# Shaping a nanobody against FbpA

The target is Fur-regulated basic protein FbpA, from Bacillales.

Target sequence: MGILYESVIQQKRNILIKRLAELKISKAQSGKSIHECDYEELKYELVLASFREIDSEAAENIWY

Starting nanobody, numbered sequentially along the chain: QVQLQESGGGLVQAGGSLRLSCTASGRTDNIAGEGWFRQAPGKDREFVAAIDDKGRSTDNAGSVKGRFTISRDNAKNTVYLQMNSLKPEDTAVYYCAALDMTWGDGLSLRKYWGQGTQVTVSS

Here is the predicted structure of the unmutated complex.
Amino acid sequence: MGILYESVIQQKRNILIKRLAELKISKAQSGKSIHECDYEELKYELVLASFREIDSEAAENIWY
Amino acid sequence: QVQLQESGGGLVQAGGSLRLSCTASGRTDNIAGEGWFRQAPGKDREFVAAIDDKGRSTDNAGSVKGRFTISRDNAKNTVYLQMNSLKPEDTAVYYCAALDMTWGDGLSLRKYWGQGTQVTVSS
């Protein structure tokens, strides 16, 4: 795994973590902190969270 | 750019089973997961189940846990909802949804919805 690839993955992780935090999610379904999750775990958690927020943008989601 | 087509709805007696299908077409390369939702008359649309793009992770709403199973066949771009032990309160229009997760300058999320399929469970 090259250094540029690791940097891109960390950037993607950071974006996913931010999006989950905007939805007030701090832990994965497993109970693991989102800060400890790898990219694939975060991706799945955002999929779930996005589906569970099906019809509205909460006011706190706007102000992250 | 993504179109979803549900099928498999109908009328069934309580205790019975149905399998819903949702077939995706169009530009599906960035779909990160699919889900099923339902909406009964006079009620808000509610989450039923979700599955990731690889079919390895699933989640179900508590009201259907143990009775409904989500699965996928990636060769057919199709997601299934197997509904067993159906109850009258499962009566609703069932919608398939897909989440497009596209990376560009940042992350773009877009949901696509099917047209819905009616499931009616008689007592």

All structures and outcomes here are computed predictions, untested by experiment.

## CDR3 and the face around target Y44 and F51

The first round makes G104R in the binder's CDR3, where the glycine has no lasting contact with the target. With G104R, predicted affinity stays about where it was, and the starting design remains the incumbent. The arginine finds no steady partner either, which probably explains why it matters so little.

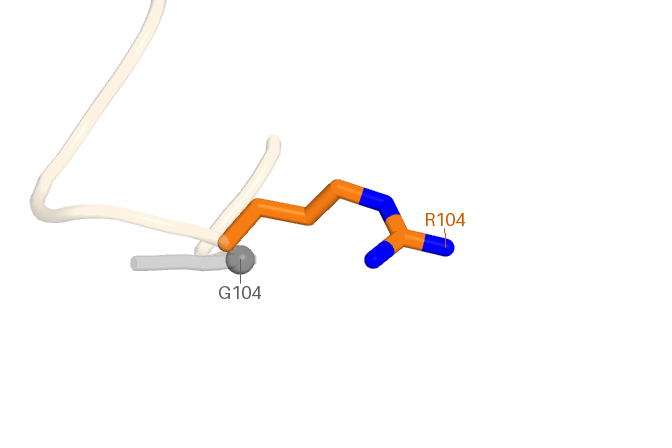
G104R, with no target residue near enough to draw; close-ups show old side chains in gray, new ones in orange and target residues in blue. Dashes in these pictures mark polar contacts in a single prediction; the text goes by what most predictions agree on, which may be fewer bonds.

Next comes G33W/E34Y/D53E. In CDR1, G33 grazes target V47 and F51, and E34 grazes F51; in CDR2, D53 forms a salt bridge with target K43. Computed affinity turns out far lower. W33 lies against target Y44, V47 and F51, Y34 has no steady partner, and E53 keeps the bridge but sits near the like charge of target E40. The binder shifts, perhaps to accommodate the tryptophan.

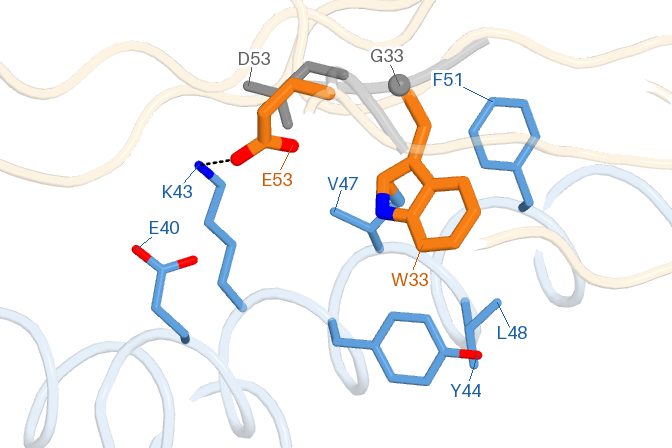
G33W and D53E near target E40, K43, Y44, V47, L48 and F51, with the old binder laid onto the new pose.

A97Y enlarges a residue at the base of CDR3 that only brushes target F51. What it produces is tighter predicted binding, and the variant becomes the incumbent. Y97 hydrogen-bonds to target S50 and rests against target F51 and I54, while the binder settles into an adjusted position. The ring probably covers hydrophobic surface that alanine is too short to reach.

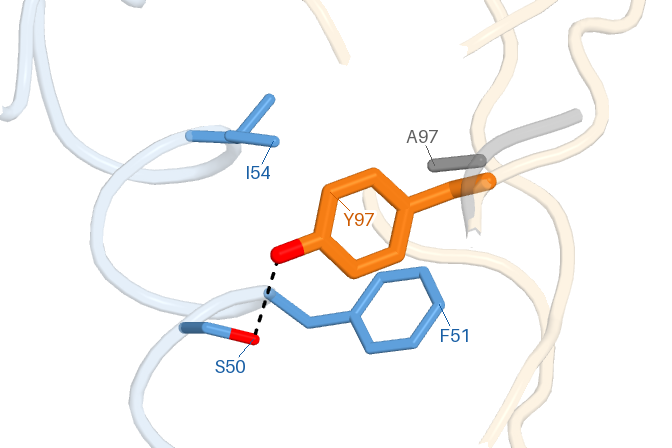
A97Y beside target S50, F51 and I54.

In D52S/D59N/W103F, both CDR2 aspartates touch target Y44, with D59 also hydrogen-bonding to it and reaching target L48. W103 in CDR3 lies against target K12, I15, L16 and Y39, hydrogen-bonding to the last. The binder ends up binding better in the model, and all three substitutions join A97Y in the incumbent.

S52 stays on target Y44, while N59 hydrogen-bonds to target Q29 and Y44 and touches L48 and Y64. F103 keeps the tryptophan's neighbors without its hydrogen bond. The framework also gains contacts with target D55 and S56, including a backbone bond from binder R45. Shedding two negative charges may ease the burial of CDR2, though this round cannot apportion the credit.

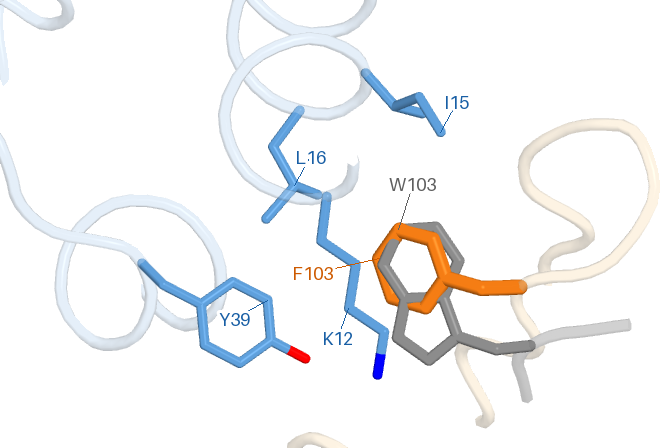
W103F among target K12, I15, L16 and Y39.

## CDR2 and CDR3 along the target's helices

I51L/N59A/M101N alters I51, which skims target Y44; N59, with its bonds to target Q29 and Y44; and M101, which lies across target K43, L46 and V47. After these substitutions, the binder is predicted to bind far more loosely. No reliable complex emerges, so new contacts cannot be read. Shrinking the side chain at 59 and removing nonpolar surface at 101 is a plausible cause.

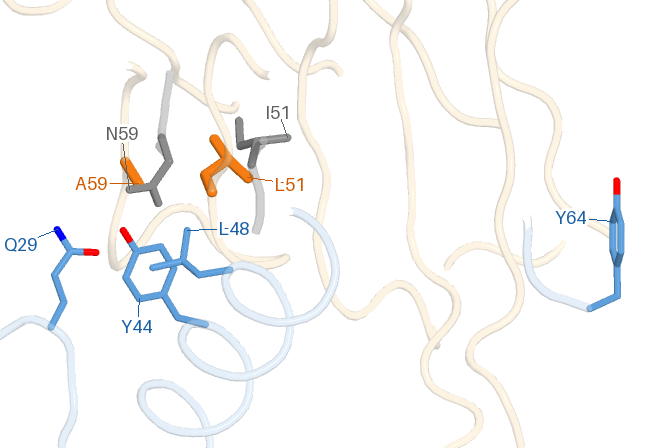
N59A and I51L with target Q29, Y44, L48 and Y64.

G35E/L99F/L107F replaces a CDR1 glycine at the edge of target F51 and two CDR3 leucines, L99 on target V47 and S50 and L107 on target I15 and R19. The variant is predicted to underperform the incumbent by a wide margin. E35 meets target V47, F99 adds target L46, and F107 trades target R19 for L16. The binder shifts and loses framework contacts, possibly because a charge beside valine or the larger rings fit poorly.

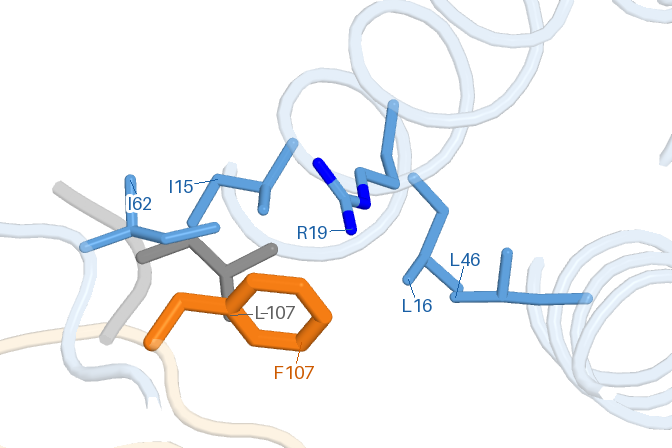
L107F near target I15, L16, R19, L46 and I62.

In E34L/S57I/T58Y, the outgoing S57 rests on target Y44, while E34 brushes target F51 and T58 brushes target Y44 and Y64. With these substitutions, modelled affinity falls sharply. Neither L34 nor I57 holds a contact, but Y58 spreads over target Y44, V47, L48 and F51. The binder moves and loses its backbone bond to target S56, suggesting that the new ring gains its place at the expense of the wider fit.

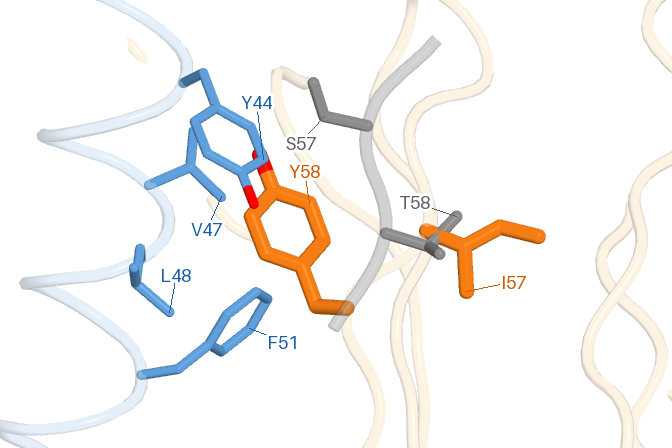
T58Y and S57I with target Y44, V47, L48 and F51.

G33A/N59D/F103W adds a methyl group where G33 grazes target V47. It also reverts N59, bonded to target Q29 and Y44, and F103, seated by target I15 and L16. Predicted affinity turns out much lower. In a shifted complex, A33 presses on target V47, D59 retains only target L48, and W103 regains its bond to target Y39. Crowding at 33 and lost contacts at 59 may both contribute.

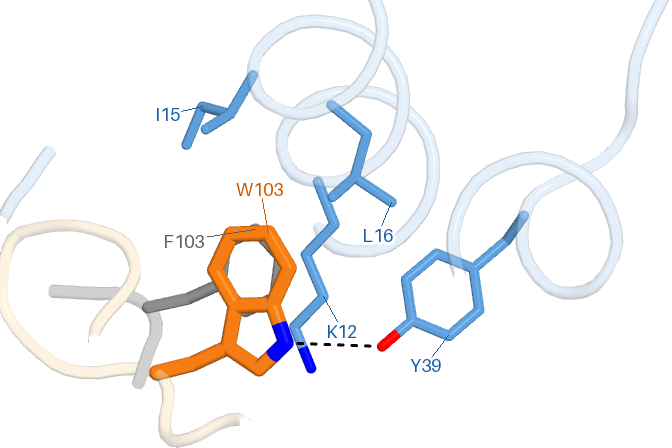
F103W among target K12, I15, L16 and Y39.

L107N puts an amide in place of the leucine touching target I15 and R19. The result is weaker predicted binding. N107 keeps target I15 and gains a backbone hydrogen bond with target W63, but leaves R19, and the framework loses contacts with target D55 and S56. The new bond apparently does not repay the loss of leucine's nonpolar packing.

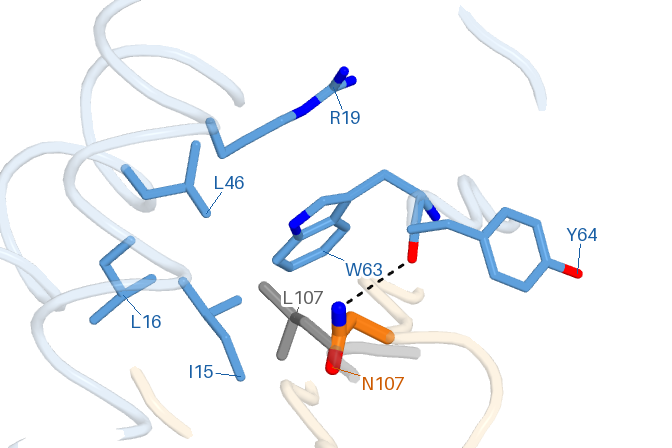
L107N with target I15, L16, R19, L46, W63 and Y64.

G33L/N59Y/M101Y enlarges three residues: G33 beside target V47, N59 bonded to target Q29 and Y44, and M101 on target K43, L46 and V47. The binder ends up binding far worse in the prediction. It has no dependable placement on the target, so crowding is only a guess.

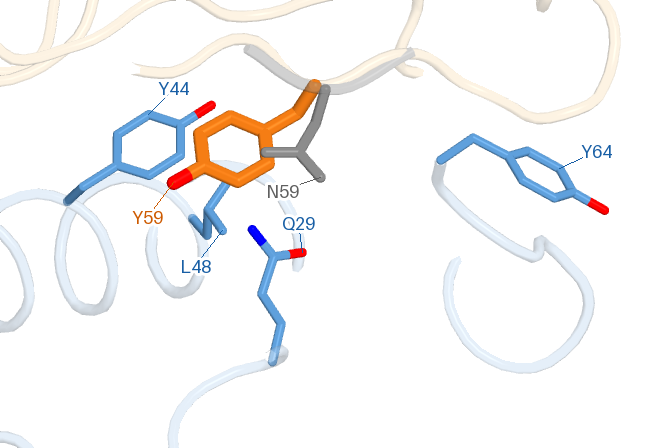
N59Y laid onto the earlier design's pose, near target Q29, Y44, L48 and Y64.

L107T tries a short, branched, polar residue where leucine spans target I15 and R19. After L107T, the binder is predicted to bind more loosely. T107 reaches only target I15, and hydrogen bonds to target Q29 and S56 disappear elsewhere. Like asparagine, threonine gives up target R19, which suggests that leucine's reach and hydrophobicity suit the nonpolar stem of that arginine.

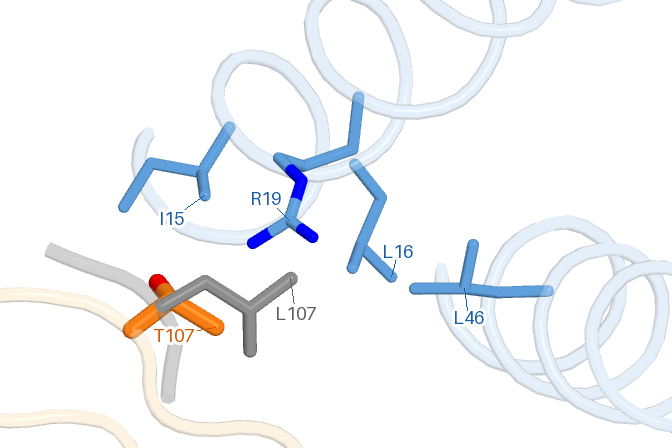
L107T near target I15, L16, R19 and L46.

D53E/N59D/M101L makes conservative changes to the salt bridge with target K43, the amide bonded to target Q29 and Y44, and the methionine on target K43, L46 and V47. In the model, the variant underperforms the incumbent. E53 keeps the bridge, D59 keeps target Y44 and L48 but loses Q29 and Y64, and L101 loses target V47. Framework bonds to target S56 also go, so several small losses may be adding up.

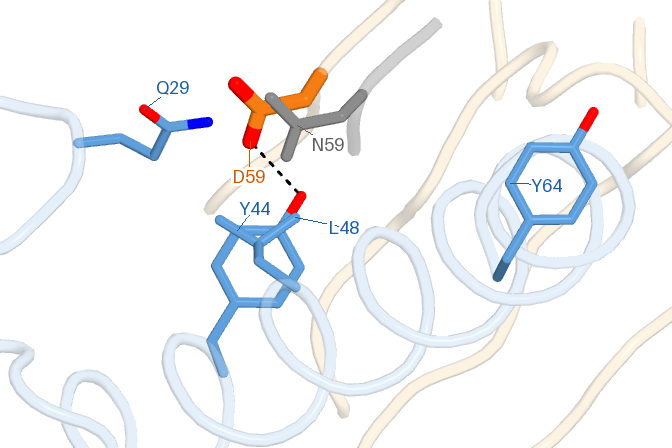
N59D with target Q29, Y44, L48 and Y64.

## Around target Y44, V47 and the I15 patch

S52L enlarges the CDR2 serine that rests on target Y44. With S52L, predicted affinity falls steeply. L52 touches both Y44 and V47 of the target, yet binder A50 loses its backbone bond to that tyrosine, A32 leaves target K43, and R45 loses its backbone pairing with target S56. A small side chain here probably lets the surrounding surfaces close together.

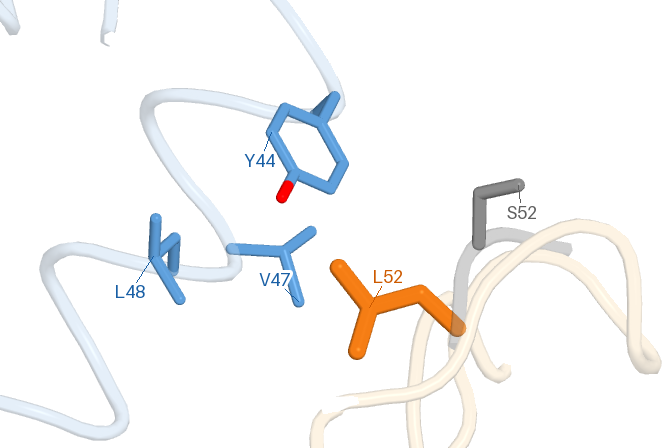
S52L beside target Y44, V47 and L48.

F103P replaces the CDR3 aromatic ring lying against target K12, I15, L16 and Y39. Computed affinity turns out lower. P103 makes no lasting contact, although binder M101 and L107 now reach target L16. These neighbors seem to compensate only partly for the missing ring, and proline may also constrain the loop.

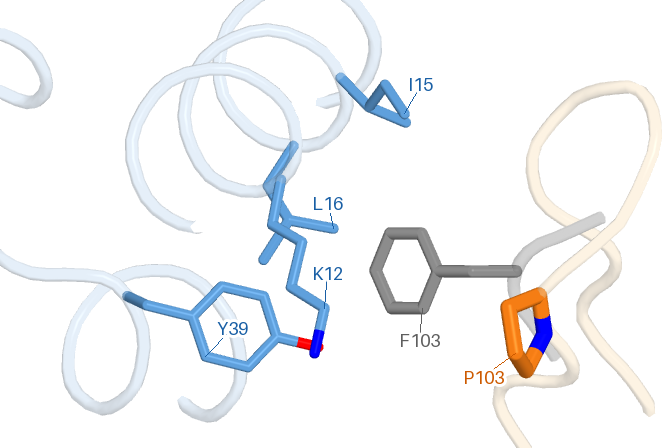
F103P with target K12, I15, L16 and Y39.

A50N/N59M/Y97F changes three hydrogen-bonding residues: A50 bonds through its backbone to target Y44, N59 to target Q29 and Y44, and Y97 to target S50. What this produces is essentially unaltered predicted binding, and the incumbent stays. N50 bonds to target Y44, while M59 bonds to it through the backbone and lies against target Y44, L48, W63 and Y64. F97 keeps target F51 and I54 without the bond to S50. The ring at 97 may matter more than its hydroxyl, though gains at 59 could mask a loss.

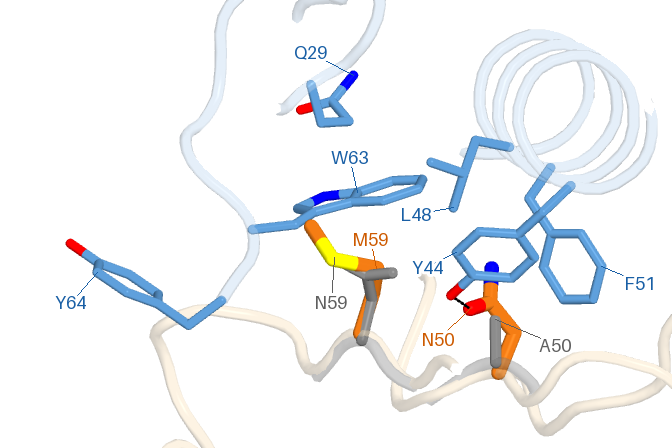
N59M and A50N among target Q29, Y44, L48, F51, W63 and Y64.

G33A now appears alone, at the CDR1 glycine that just reaches target V47. The binder ends up binding much worse in the model. A33 sits against that valine, while binder Y97 loses its bond to target S50 and K111 its salt bridge to target E53. Even a methyl group may be too much here, or the loop may need glycine's backbone freedom; either reading fits the variants carrying tryptophan and leucine.

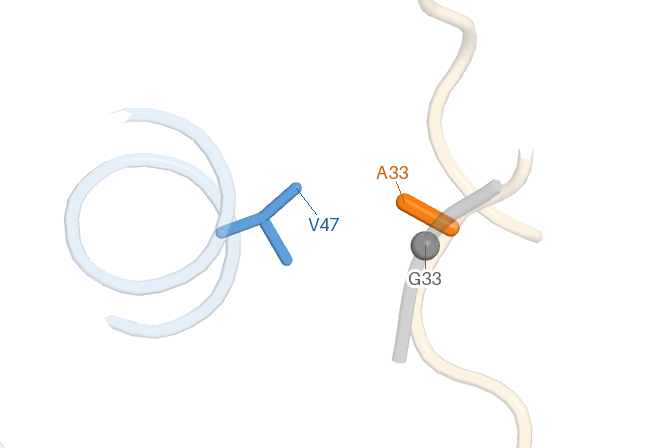
G33A beside target V47.

T58W/L99Y/L107V changes T58, at the fringe of target Y44 and Y64, along with L99 on target V47 and S50 and L107 on target I15 and R19. Afterwards the binder is expected to bind far more loosely. It adopts a different pose, with W58 on target E40 and Y44, Y99 on target V47, and V107 on target I15, L16, R19 and L46. The larger aromatics may be incompatible with the earlier arrangement.

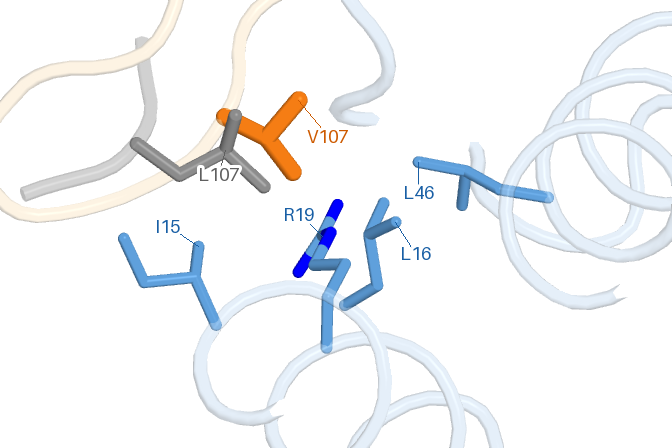
L107V with target I15, L16, R19 and L46.

D53A/S57N/F103P replaces the aspartate paired with target K43, the serine on target Y44, and the ring on target K12, I15, L16 and Y39. The variant is predicted to fall far short of the incumbent. N57 still touches target Y44, but A53 and P103 have no steady partners. The drop exceeds that of F103P alone, hinting that the salt bridge matters, although S57N may share responsibility.

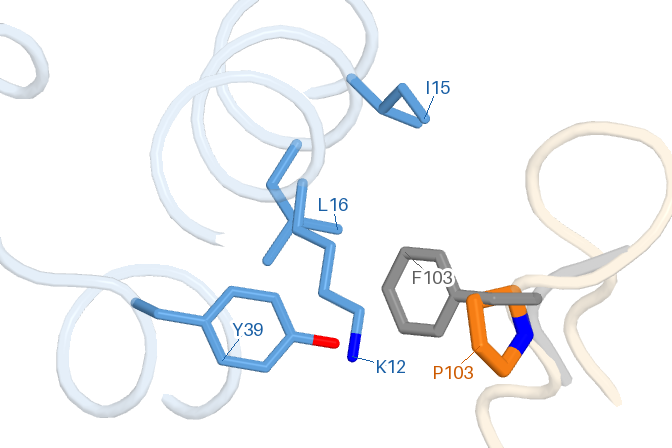
F103P near target K12, I15, L16 and Y39.

T58E places a charge where the CDR2 threonine lightly touches target Y44 and Y64. With T58E, expected affinity falls a long way. E58 hydrogen-bonds to target Y44 and meets L48, but the binder shifts, with F37 leaving target F51 and D55 and binder D44 leaving target S56. As in the variants with tyrosine or tryptophan here, a longer side chain seems to win local contacts while displacing the binder.

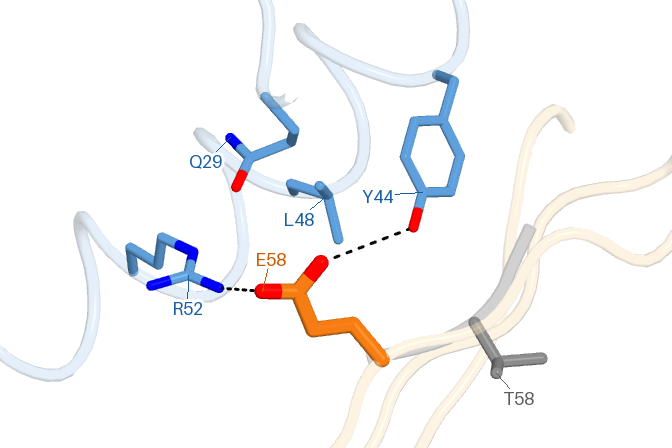
T58E with target Q29, Y44, L48 and R52.

## The whole interface

The best design carries D52S/D59N/A97Y/W103F and is predicted to bind far better than the starting nanobody.

Final sequence: QVQLQESGGGLVQAGGSLRLSCTASGRTDNIAGEGWFRQAPGKDREFVAAISDKGRSTNNAGSVKGRFTISRDNAKNTVYLQMNSLKPEDTAVYYCYALDMTFGDGLSLRKYWGQGTQVTVSS

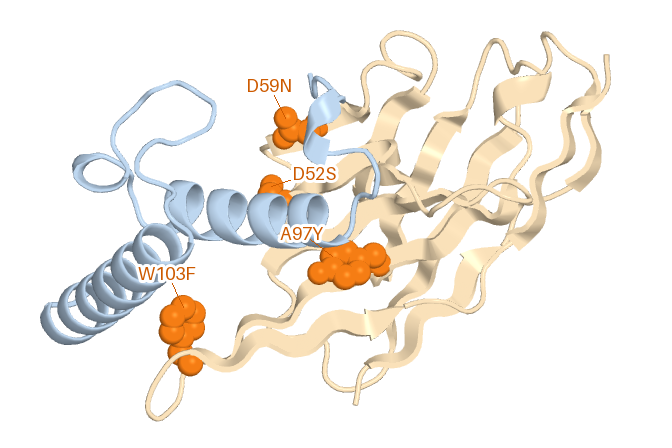
The final complex, with the target pale blue, the binder pale orange and side chains that differ from the start as orange spheres.

The predictions favor a binder that covers the target's helical face from K43 to I54 with well-fitted nonpolar side chains. The clearest single gain is an aromatic ring at binder position 97, against target F51 and I54. Binder L99 and M101 continue that cover, though they are varied only alongside other substitutions. On the target's I15 patch, the predictions prefer phenylalanine to proline at binder position 103, and leucine to polar asparagine or threonine at 107.

Around target Y44, the favored binder has a small residue at 52 and an uncharged one at 59, either asparagine or, in one combination, methionine. Binder D53, K54 and K111 supply complementary charges for target K43, E40 and E53. The framework takes part too, with F37 and F47 on target F51 and the R45 backbone paired with target S56, a bond that many of the variants predicted to be weaker lose.

The predictions argue against replacing the binder's G33, adding bulk at 52 or lengthening T58. Each of these can create a new local contact while costing established ones elsewhere, so an added contact is worth having only when the fit as a whole benefits.